Designing a minibinder against a BPSL0067 family protein

A phenylalanine in a loop, flanked by acidic residues, marks this site on a BPSL0067 family protein from the Telluria group. The binder is a helical miniprotein of 68 residues. All structures and effects on binding described here are computed, and none is measured in a laboratory.

Target sequence: MSYVYSDARKLELKDKIGDFECVTLIRHFTRAPNTAAWREGAKVLGNKNLAEGTAVATFVDGKWPGKAHGNHSAFYLGQVSDGIYLLDQWPNMETKQKISKRFIRSLGKDKKGNCIRPTENADAYSVIE

Starting binder: QPLTEAERTTKFYYNLYKLLWKFKREGNKGPLTEETKKQIREIAKKYDYDEEKSLRLAARKLDKINAQ

The two are predicted to dock like this:
């Protein structure tokens, strides 16, 4: 079961909400459960049938790690062959003033098979279930 | 004109994060100074937030900022 906010594009350049955390945006507009219940679904990149507004995130071993940094969630807005468009927020006022769209590229994986710089890497995003 | 609940929340967090990032830019990692705690209490009072909860919240957010 995935979580979709079909009007996600209408949030572009609106004020950040709640405590400005990325997960707060997802839970507010999709009624997604607490992050402890999130599980990794299908990979985003290459999934051409994925609906605009689908909630997506990075995962560690198929789950959202509780206290770890380095994970991120967003609304999916589309993709091209080497990257995806995300709509998101985060706390840092110098780098993210508003809810806004960004494009991130496929950066590949290291020798251990871990995605390089997961939050900035299109390969690291999967559907939230 | 009174703020909506959403506007109040946005302004509270905007001012809180502005203060915490300034604290970090000045080379501070914690604990929060009494001067900074006073400013947090003032932000909380201005936007109708509990002062003690806001201090605890600020400490948690600062820890997260420092971990990045």
């Amino acid at each position: 079961m995935s979580y979709v906010y079909s009007d996600a594009r209408k949030l572009e350049l609106k004020d950040k909400i709640g405590d400005f955390e990325c997960v707060t945006l997802i839970r507010h507009f999709t009624r997604a459960p607490n992050t402890a219940a999130w599980r990794e679904g299908a990979k985003v990149l290459g999934n051409k049938n994925l609906a605009e507004g689908t909630a997506v995130a990075t995962f560690v071993d198929g789950k959202w790690p509780g206290k770890a940094h380095g994970n991120h969630s967003a609304f999916y807005l589309g993709q091209v062959s080497d990257g995806i468009y995300l709509l998101d927020q985060w706390p840092n006022m110098e780098t993210k003033q508003k809810i806004s769209k960004r494009f991130i590229r496929s950066l590949g994986k290291d020798k251990k098979g871990n995605c390089i710089r997961p939050t900035e890497n299109a390969d690291a995003y999967s559907v939230i279930e | 004109q009174p703020l909506t609940e959403a506007e109040r929340t946005t302004k509270f967090y905007y001012n809180l994060y502005k203060l915490l990032w300034k604290f970090k830019r000045e080379g501070n990692k914690g604990p929060l100074t009494e001067e900074t705690k006073k400013q947090i209490r003032e932000i909380a009072k201005k936007y109708d937030y509990d002062e003690e909860k806001s201090l605890r919240l600020a400490a948690r957010k600062l820890d997260k900022i420092n971990a990045q």

The binder's first helix lies across two target loop segments, Asp15 to Glu21, which includes that phenylalanine, Phe20, and Pro91 to Glu94. From the third helix, binder Lys61 forms salt bridges with target Asp19 and Glu21, and binder Lys64 pairs with Glu21. Each mutation below lies in the binder's first helix and is judged against the parent sequence, meaning the best design so far.

1. Problem: Binder Tyr14 rests against target Phe20 and Met93. What does Tyr14→Phe do? Solution: The mutant ranks worse and is set aside. Phenylalanine keeps both partners, so the contacts do not explain why losing the hydroxyl matters.

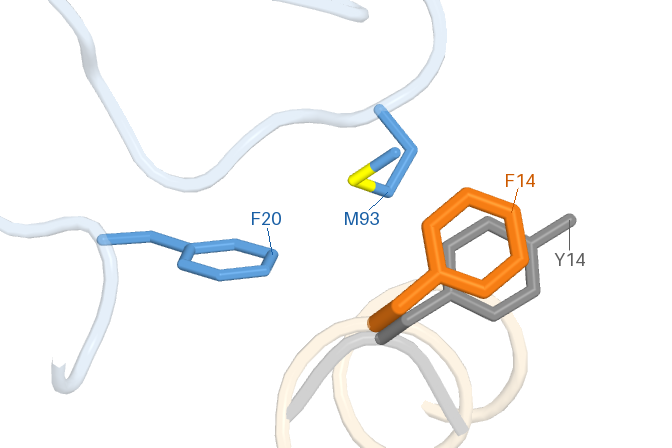
Tyr14→Phe, with the old side chain in gray, the new one in orange, and target Phe20 and Met93 in blue. In every panel, a dashed line is a polar contact in that particular model; the text follows the consensus of the predictions, so the two can differ.

2. Problem: Binder Thr10 touches target Asp15 and Phe20 and hydrogen-bonds to the Lys16 backbone. How does Thr10→Ile fare? Solution: It is predicted to be damaging, so threonine stays. Isoleucine touches only Asp15, and binder Tyr14 also loses contact with Phe20. A likely cause is that a hydrocarbon side chain cannot supply the hydrogen bond.

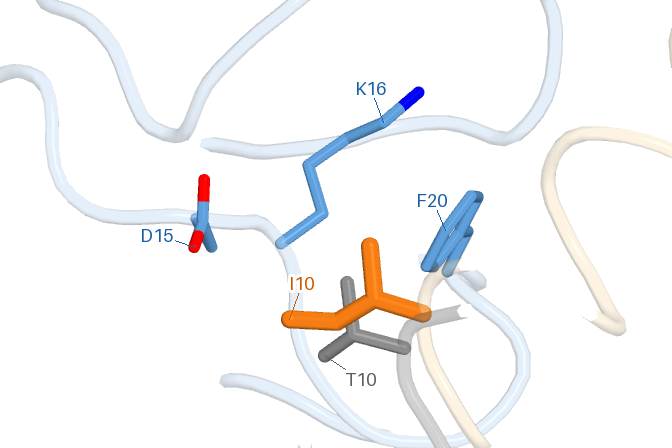
Thr10→Ile beside target Asp15, Lys16 and Phe20.

3. Problem: Binder Arg25 forms a salt bridge with target Glu94. What follows from Arg25→Lys? Solution: The mutation is predicted to be tolerated, without gain, and the parent sequence stands. Lysine lies against Glu94 and preserves the salt bridge, suggesting that the two cations are interchangeable here.

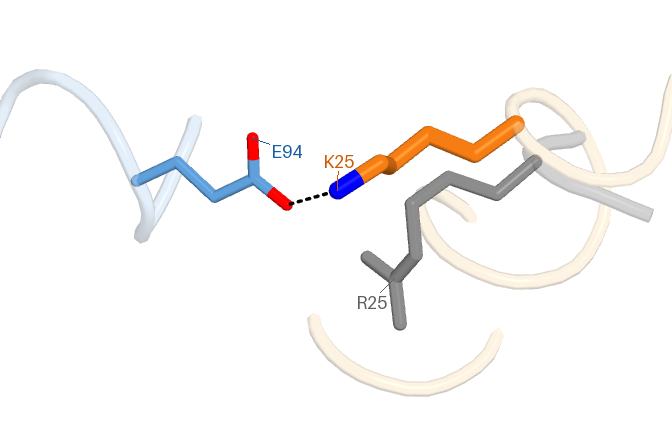
Arg25→Lys next to target Glu94.

4. Problem: Binder Tyr17 contacts target Asp19, Phe20 and Pro91 and hydrogen-bonds to the Asp19 backbone. What happens with Tyr17→Asp? Solution: It is strongly disfavored by the calculation and is dropped. No reliable bound arrangement emerges. Losing the ring and placing a negative charge near an acidic loop probably both contribute.

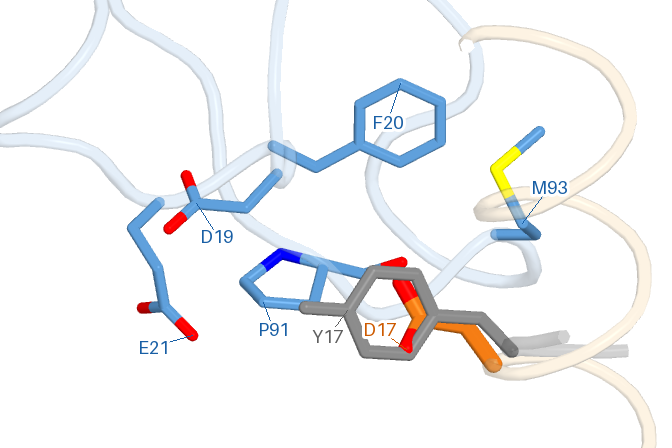
Tyr17→Asp among target Asp19, Phe20, Glu21, Pro91 and Met93.

5. Problem: Binder Thr10 sits against target Asp15 and Phe20, bonded to the Lys16 backbone. What is the effect of Thr10→Asn? Solution: It is expected to enhance affinity, and Asn10 enters the parent sequence. Asparagine makes the same contacts, including the hydrogen bond. Its amide may reach the backbone with better geometry, though the contacts alone do not show this.

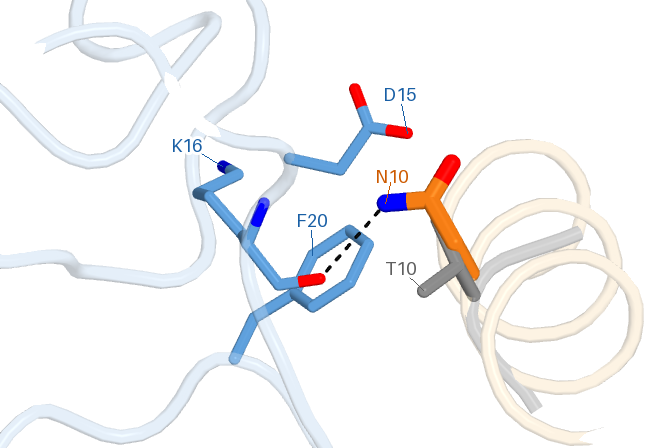
Thr10→Asn with target Asp15, Lys16 and Phe20.

6. Problem: Binder Trp21 leans on target Asn92. How does Trp21→Phe compare? Solution: This mutant ranks better and becomes the parent sequence. Phenylalanine touches target Pro91 as well as Asn92. The smaller ring probably settles more closely into the loop, where proline offers a good surface for aromatic packing.

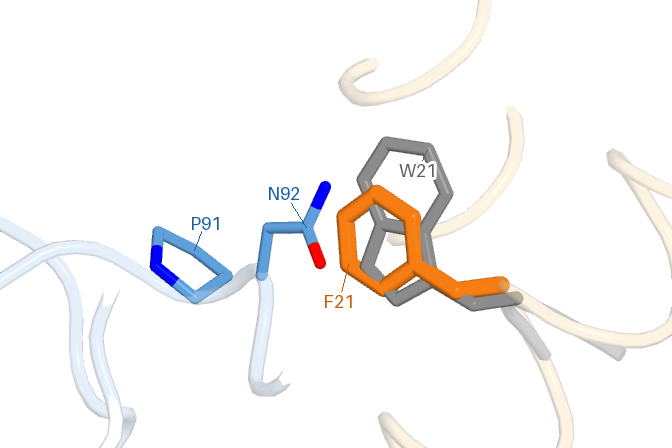
Trp21→Phe beside target Pro91 and Asn92.

7. Problem: Binder Thr9 touches target Gly18. What comes of Thr9→Ile? Solution: The ranking is about the same, and threonine is retained. Isoleucine also touches Gly18, so this contact seems not to need a hydroxyl.

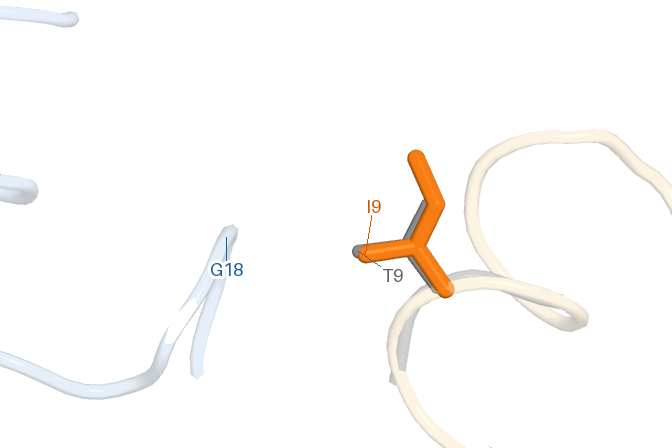
Thr9→Ile near target Gly18.

8. Problem: Binder Ala6 has no consistent contact with the target. What does Ala6→Glu do? Solution: It is predicted to be harmless but brings no benefit, so it is not kept. Glutamate finds no lasting partner either, presumably because the position lies outside the interface.

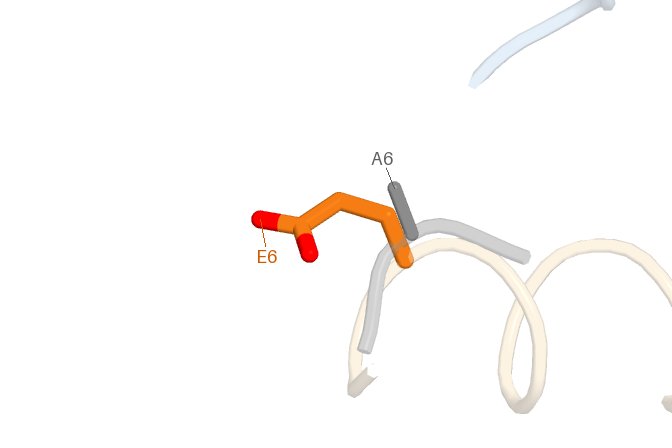
Ala6→Glu, with no target residue near enough to be drawn.

9. Problem: Binder Tyr14 lies against target Phe20 and Met93. How does Tyr14→Arg fare? Solution: The mutation is predicted to be advantageous and is carried forward. Arginine keeps both partners, and binder Lys18 now reaches Met93. Arginine's long side chain can pack despite its charged tip, and the neighboring contact may account for some of the gain.

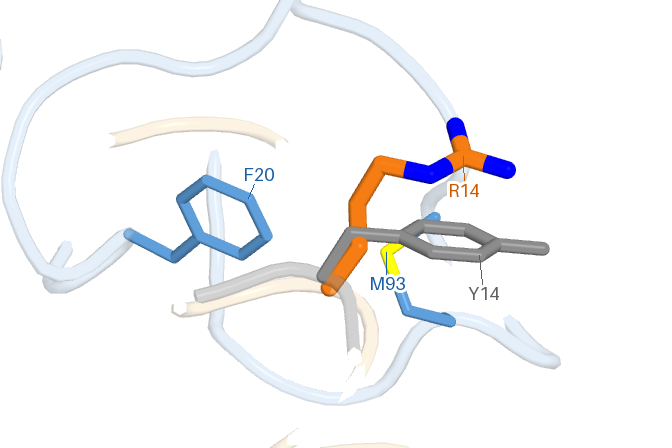
Tyr14→Arg with target Phe20 and Met93.

10. Problem: Binder Tyr17 spans target Asp19, Phe20 and Pro91, with a hydrogen bond to the Asp19 backbone. What follows from Tyr17→Leu? Solution: It is expected to reduce affinity, and tyrosine stays. Leucine still meets Phe20 and Pro91 but loses both the packing and the bond at Asp19. Hydrophobic bulk apparently does only part of tyrosine's job.

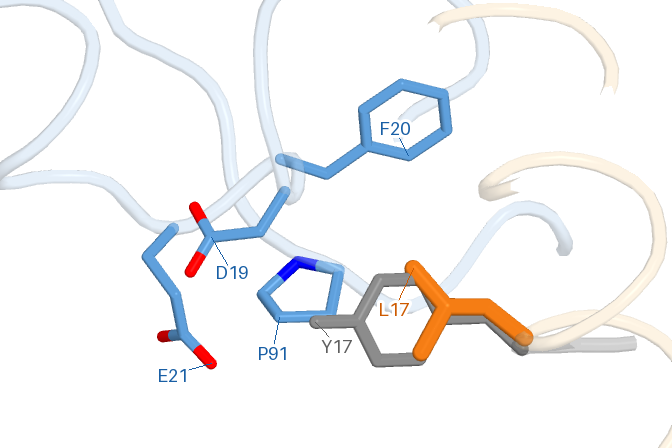
Tyr17→Leu among target Asp19, Phe20, Glu21 and Pro91.

11. Problem: With binder Tyr17 still on target Asp19, Phe20 and Pro91, what is the effect of Tyr17→Arg? Solution: The mutant ranks far worse and is discarded. The calculation cannot place it on the target with confidence. Even beside an acidic loop, a positive charge seems no substitute for the ring and its hydroxyl.

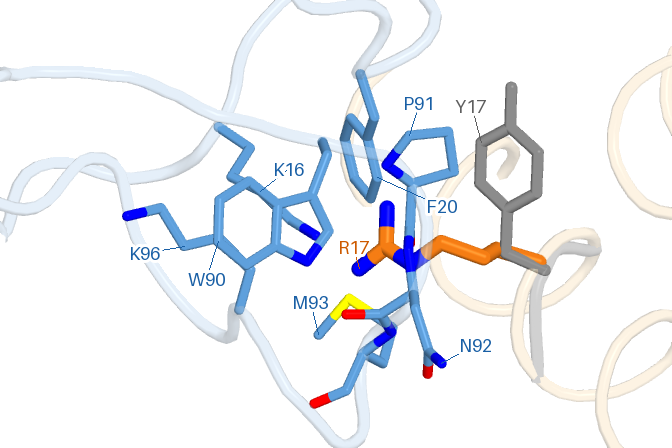
Tyr17→Arg overlaid on the parent's pose, with nearby target residues including Phe20, Pro91, Asn92 and Met93.

12. Problem: Binder Tyr13 covers target Gly18, Asp19 and Phe20. What happens with Tyr13→Thr? Solution: It is predicted to be very harmful, so the parent sequence is unchanged. Threonine misses Gly18, and binder Tyr17 and Lys61 both stop packing against Asp19. Glycine leaves the backbone accessible to a flat ring, and that fit may help seat the whole loop.

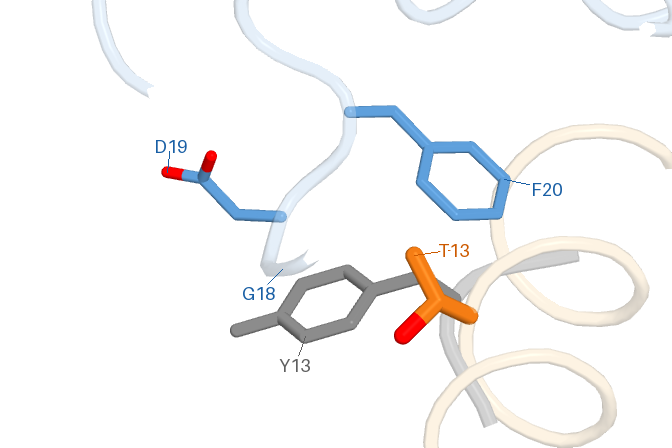
Tyr13→Thr beside target Gly18, Asp19 and Phe20.

13. Problem: Binder Arg25 still pairs with target Glu94. How does Arg25→Lys fare now that the parent sequence carries Asn10, Arg14 and Phe21? Solution: The calculation has no clear preference, and arginine remains. Lysine again maintains the salt bridge, which fits its matching charge.

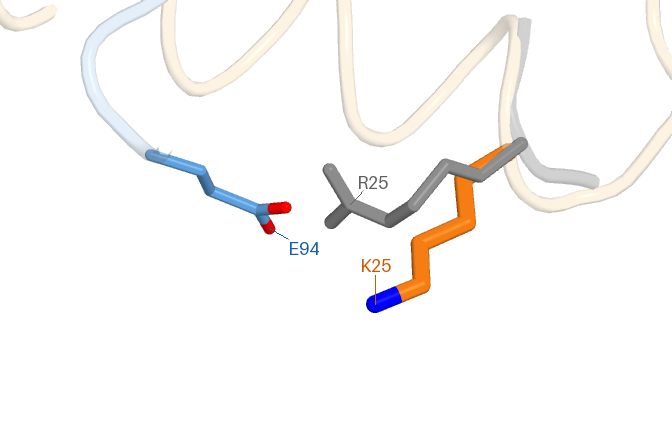
Arg25→Lys alongside target Glu94.

14. Problem: Binder Phe21 rests on target Pro91 and Asn92. What does Phe21→Val do? Solution: It is expected to reduce affinity sharply and is not adopted. Valine loses Pro91 and only grazes target Asn92 and Glu94, while binder Lys61 no longer packs against target Asp19. Valine is probably too short to fill the space that a ring occupies.

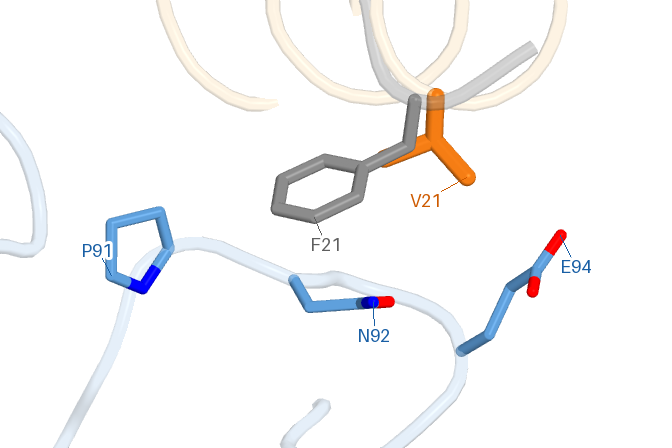
Phe21→Val near target Pro91, Asn92 and Glu94.

15. Problem: Binder Arg14 contacts target Phe20 and Met93. How does Arg14→Val compare? Solution: Valine is predicted to be tolerated, ranking about level, and arginine is kept. Both contacts persist, which suggests that neither positive charge nor length is essential here.

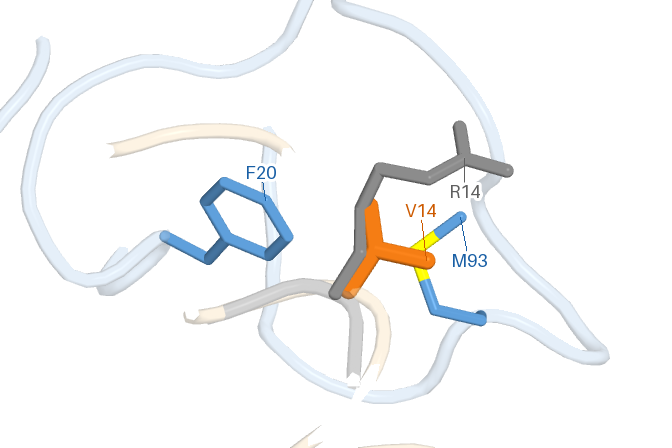
Arg14→Val with target Phe20 and Met93.

16. Problem: Starting again from binder Arg14 on target Phe20 and Met93, what comes of Arg14→Leu? Solution: Leucine is disfavored by the calculation, so arginine stays. It touches the same two residues, leaving the difference unexplained by contacts. Given the results with valine and phenylalanine, precise shape may matter more than hydrophobicity.

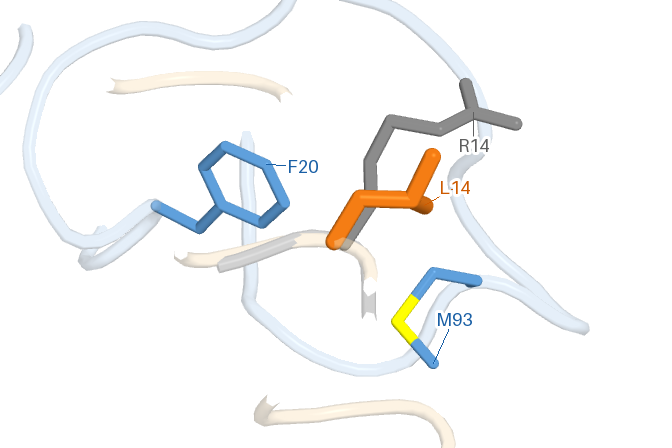
Arg14→Leu beside target Phe20 and Met93.

17. Problem: Binder Tyr13 lies along target Gly18, Asp19 and Phe20. What is the effect of Tyr13→Arg? Solution: The mutant ranks far worse and is dropped. Arginine touches the same residues and adds a hydrogen bond to the Gly18 backbone. However, binder Thr9 loses Gly18, and binder Tyr17 and Lys61 lose their packing on Asp19. As with threonine, removing the ring appears to unsettle its neighbors.

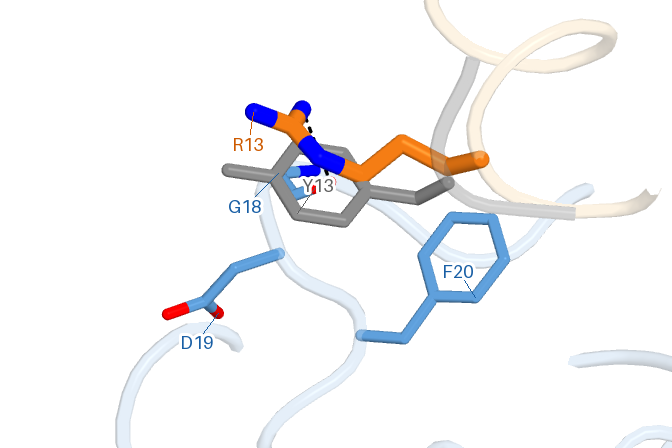
Tyr13→Arg with target Gly18, Asp19 and Phe20.

18. Problem: Binder Arg25 makes its salt bridge to target Glu94. What happens with Arg25→Asn? Solution: The mutation is predicted to be harmless, with no advantage, and the parent sequence stands. Asparagine only brushes Glu94, so the salt bridge probably contributes little, as is common for charge pairs exposed to water.

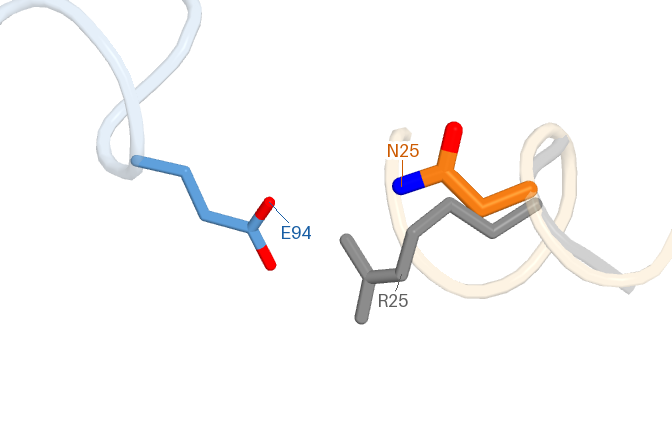
Arg25→Asn next to target Glu94.

The best design overall carries Thr10→Asn/Tyr14→Arg/Trp21→Phe. It ranks far better than the starting binder, and its interface is predicted with confidence.

Final binder: QPLTEAERTNKFYRNLYKLLFKFKREGNKGPLTEETKKQIREIAKKYDYDEEKSLRLAARKLDKINAQ

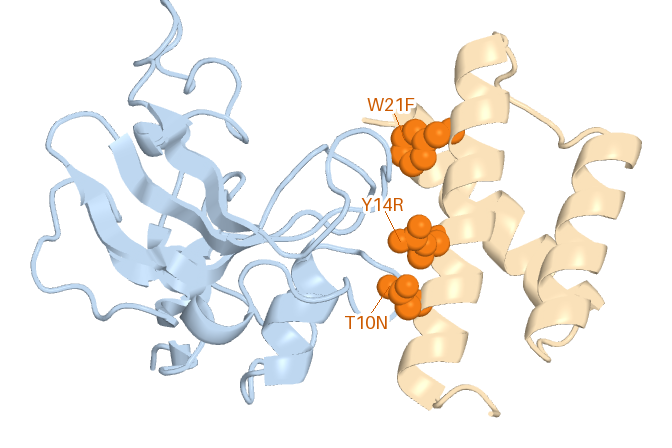
The final complex, with the target in pale blue, the binder in pale orange, and side chains that differ from the start as orange spheres.

For this target, the predictions favor a helix presenting aromatic rings at binder positions 13, 17 and 21. Tyr13 covers target Gly18 to Phe20, while Tyr17 joins the two loop segments and hydrogen-bonds to the backbone of target Asp19. At position 21, phenylalanine suits target Pro91 and Asn92 better than tryptophan does. Position 10 favors a polar side chain that can bond to the backbone of target Lys16, with asparagine the best of those tried.

Binder position 14, against target Phe20 and Met93, follows no simple rule: arginine and valine do about equally well, and tyrosine, phenylalanine and leucine less well. Positions 6, 9 and 25 accept the mutations tried. Binder Lys61 and Lys64 meet the target's acidic loop, but their contribution is untested. The predictions argue against replacing Tyr13 or Tyr17, especially with a short or charged side chain, against shrinking position 21 to valine, and against giving up the hydrogen bond at position 10.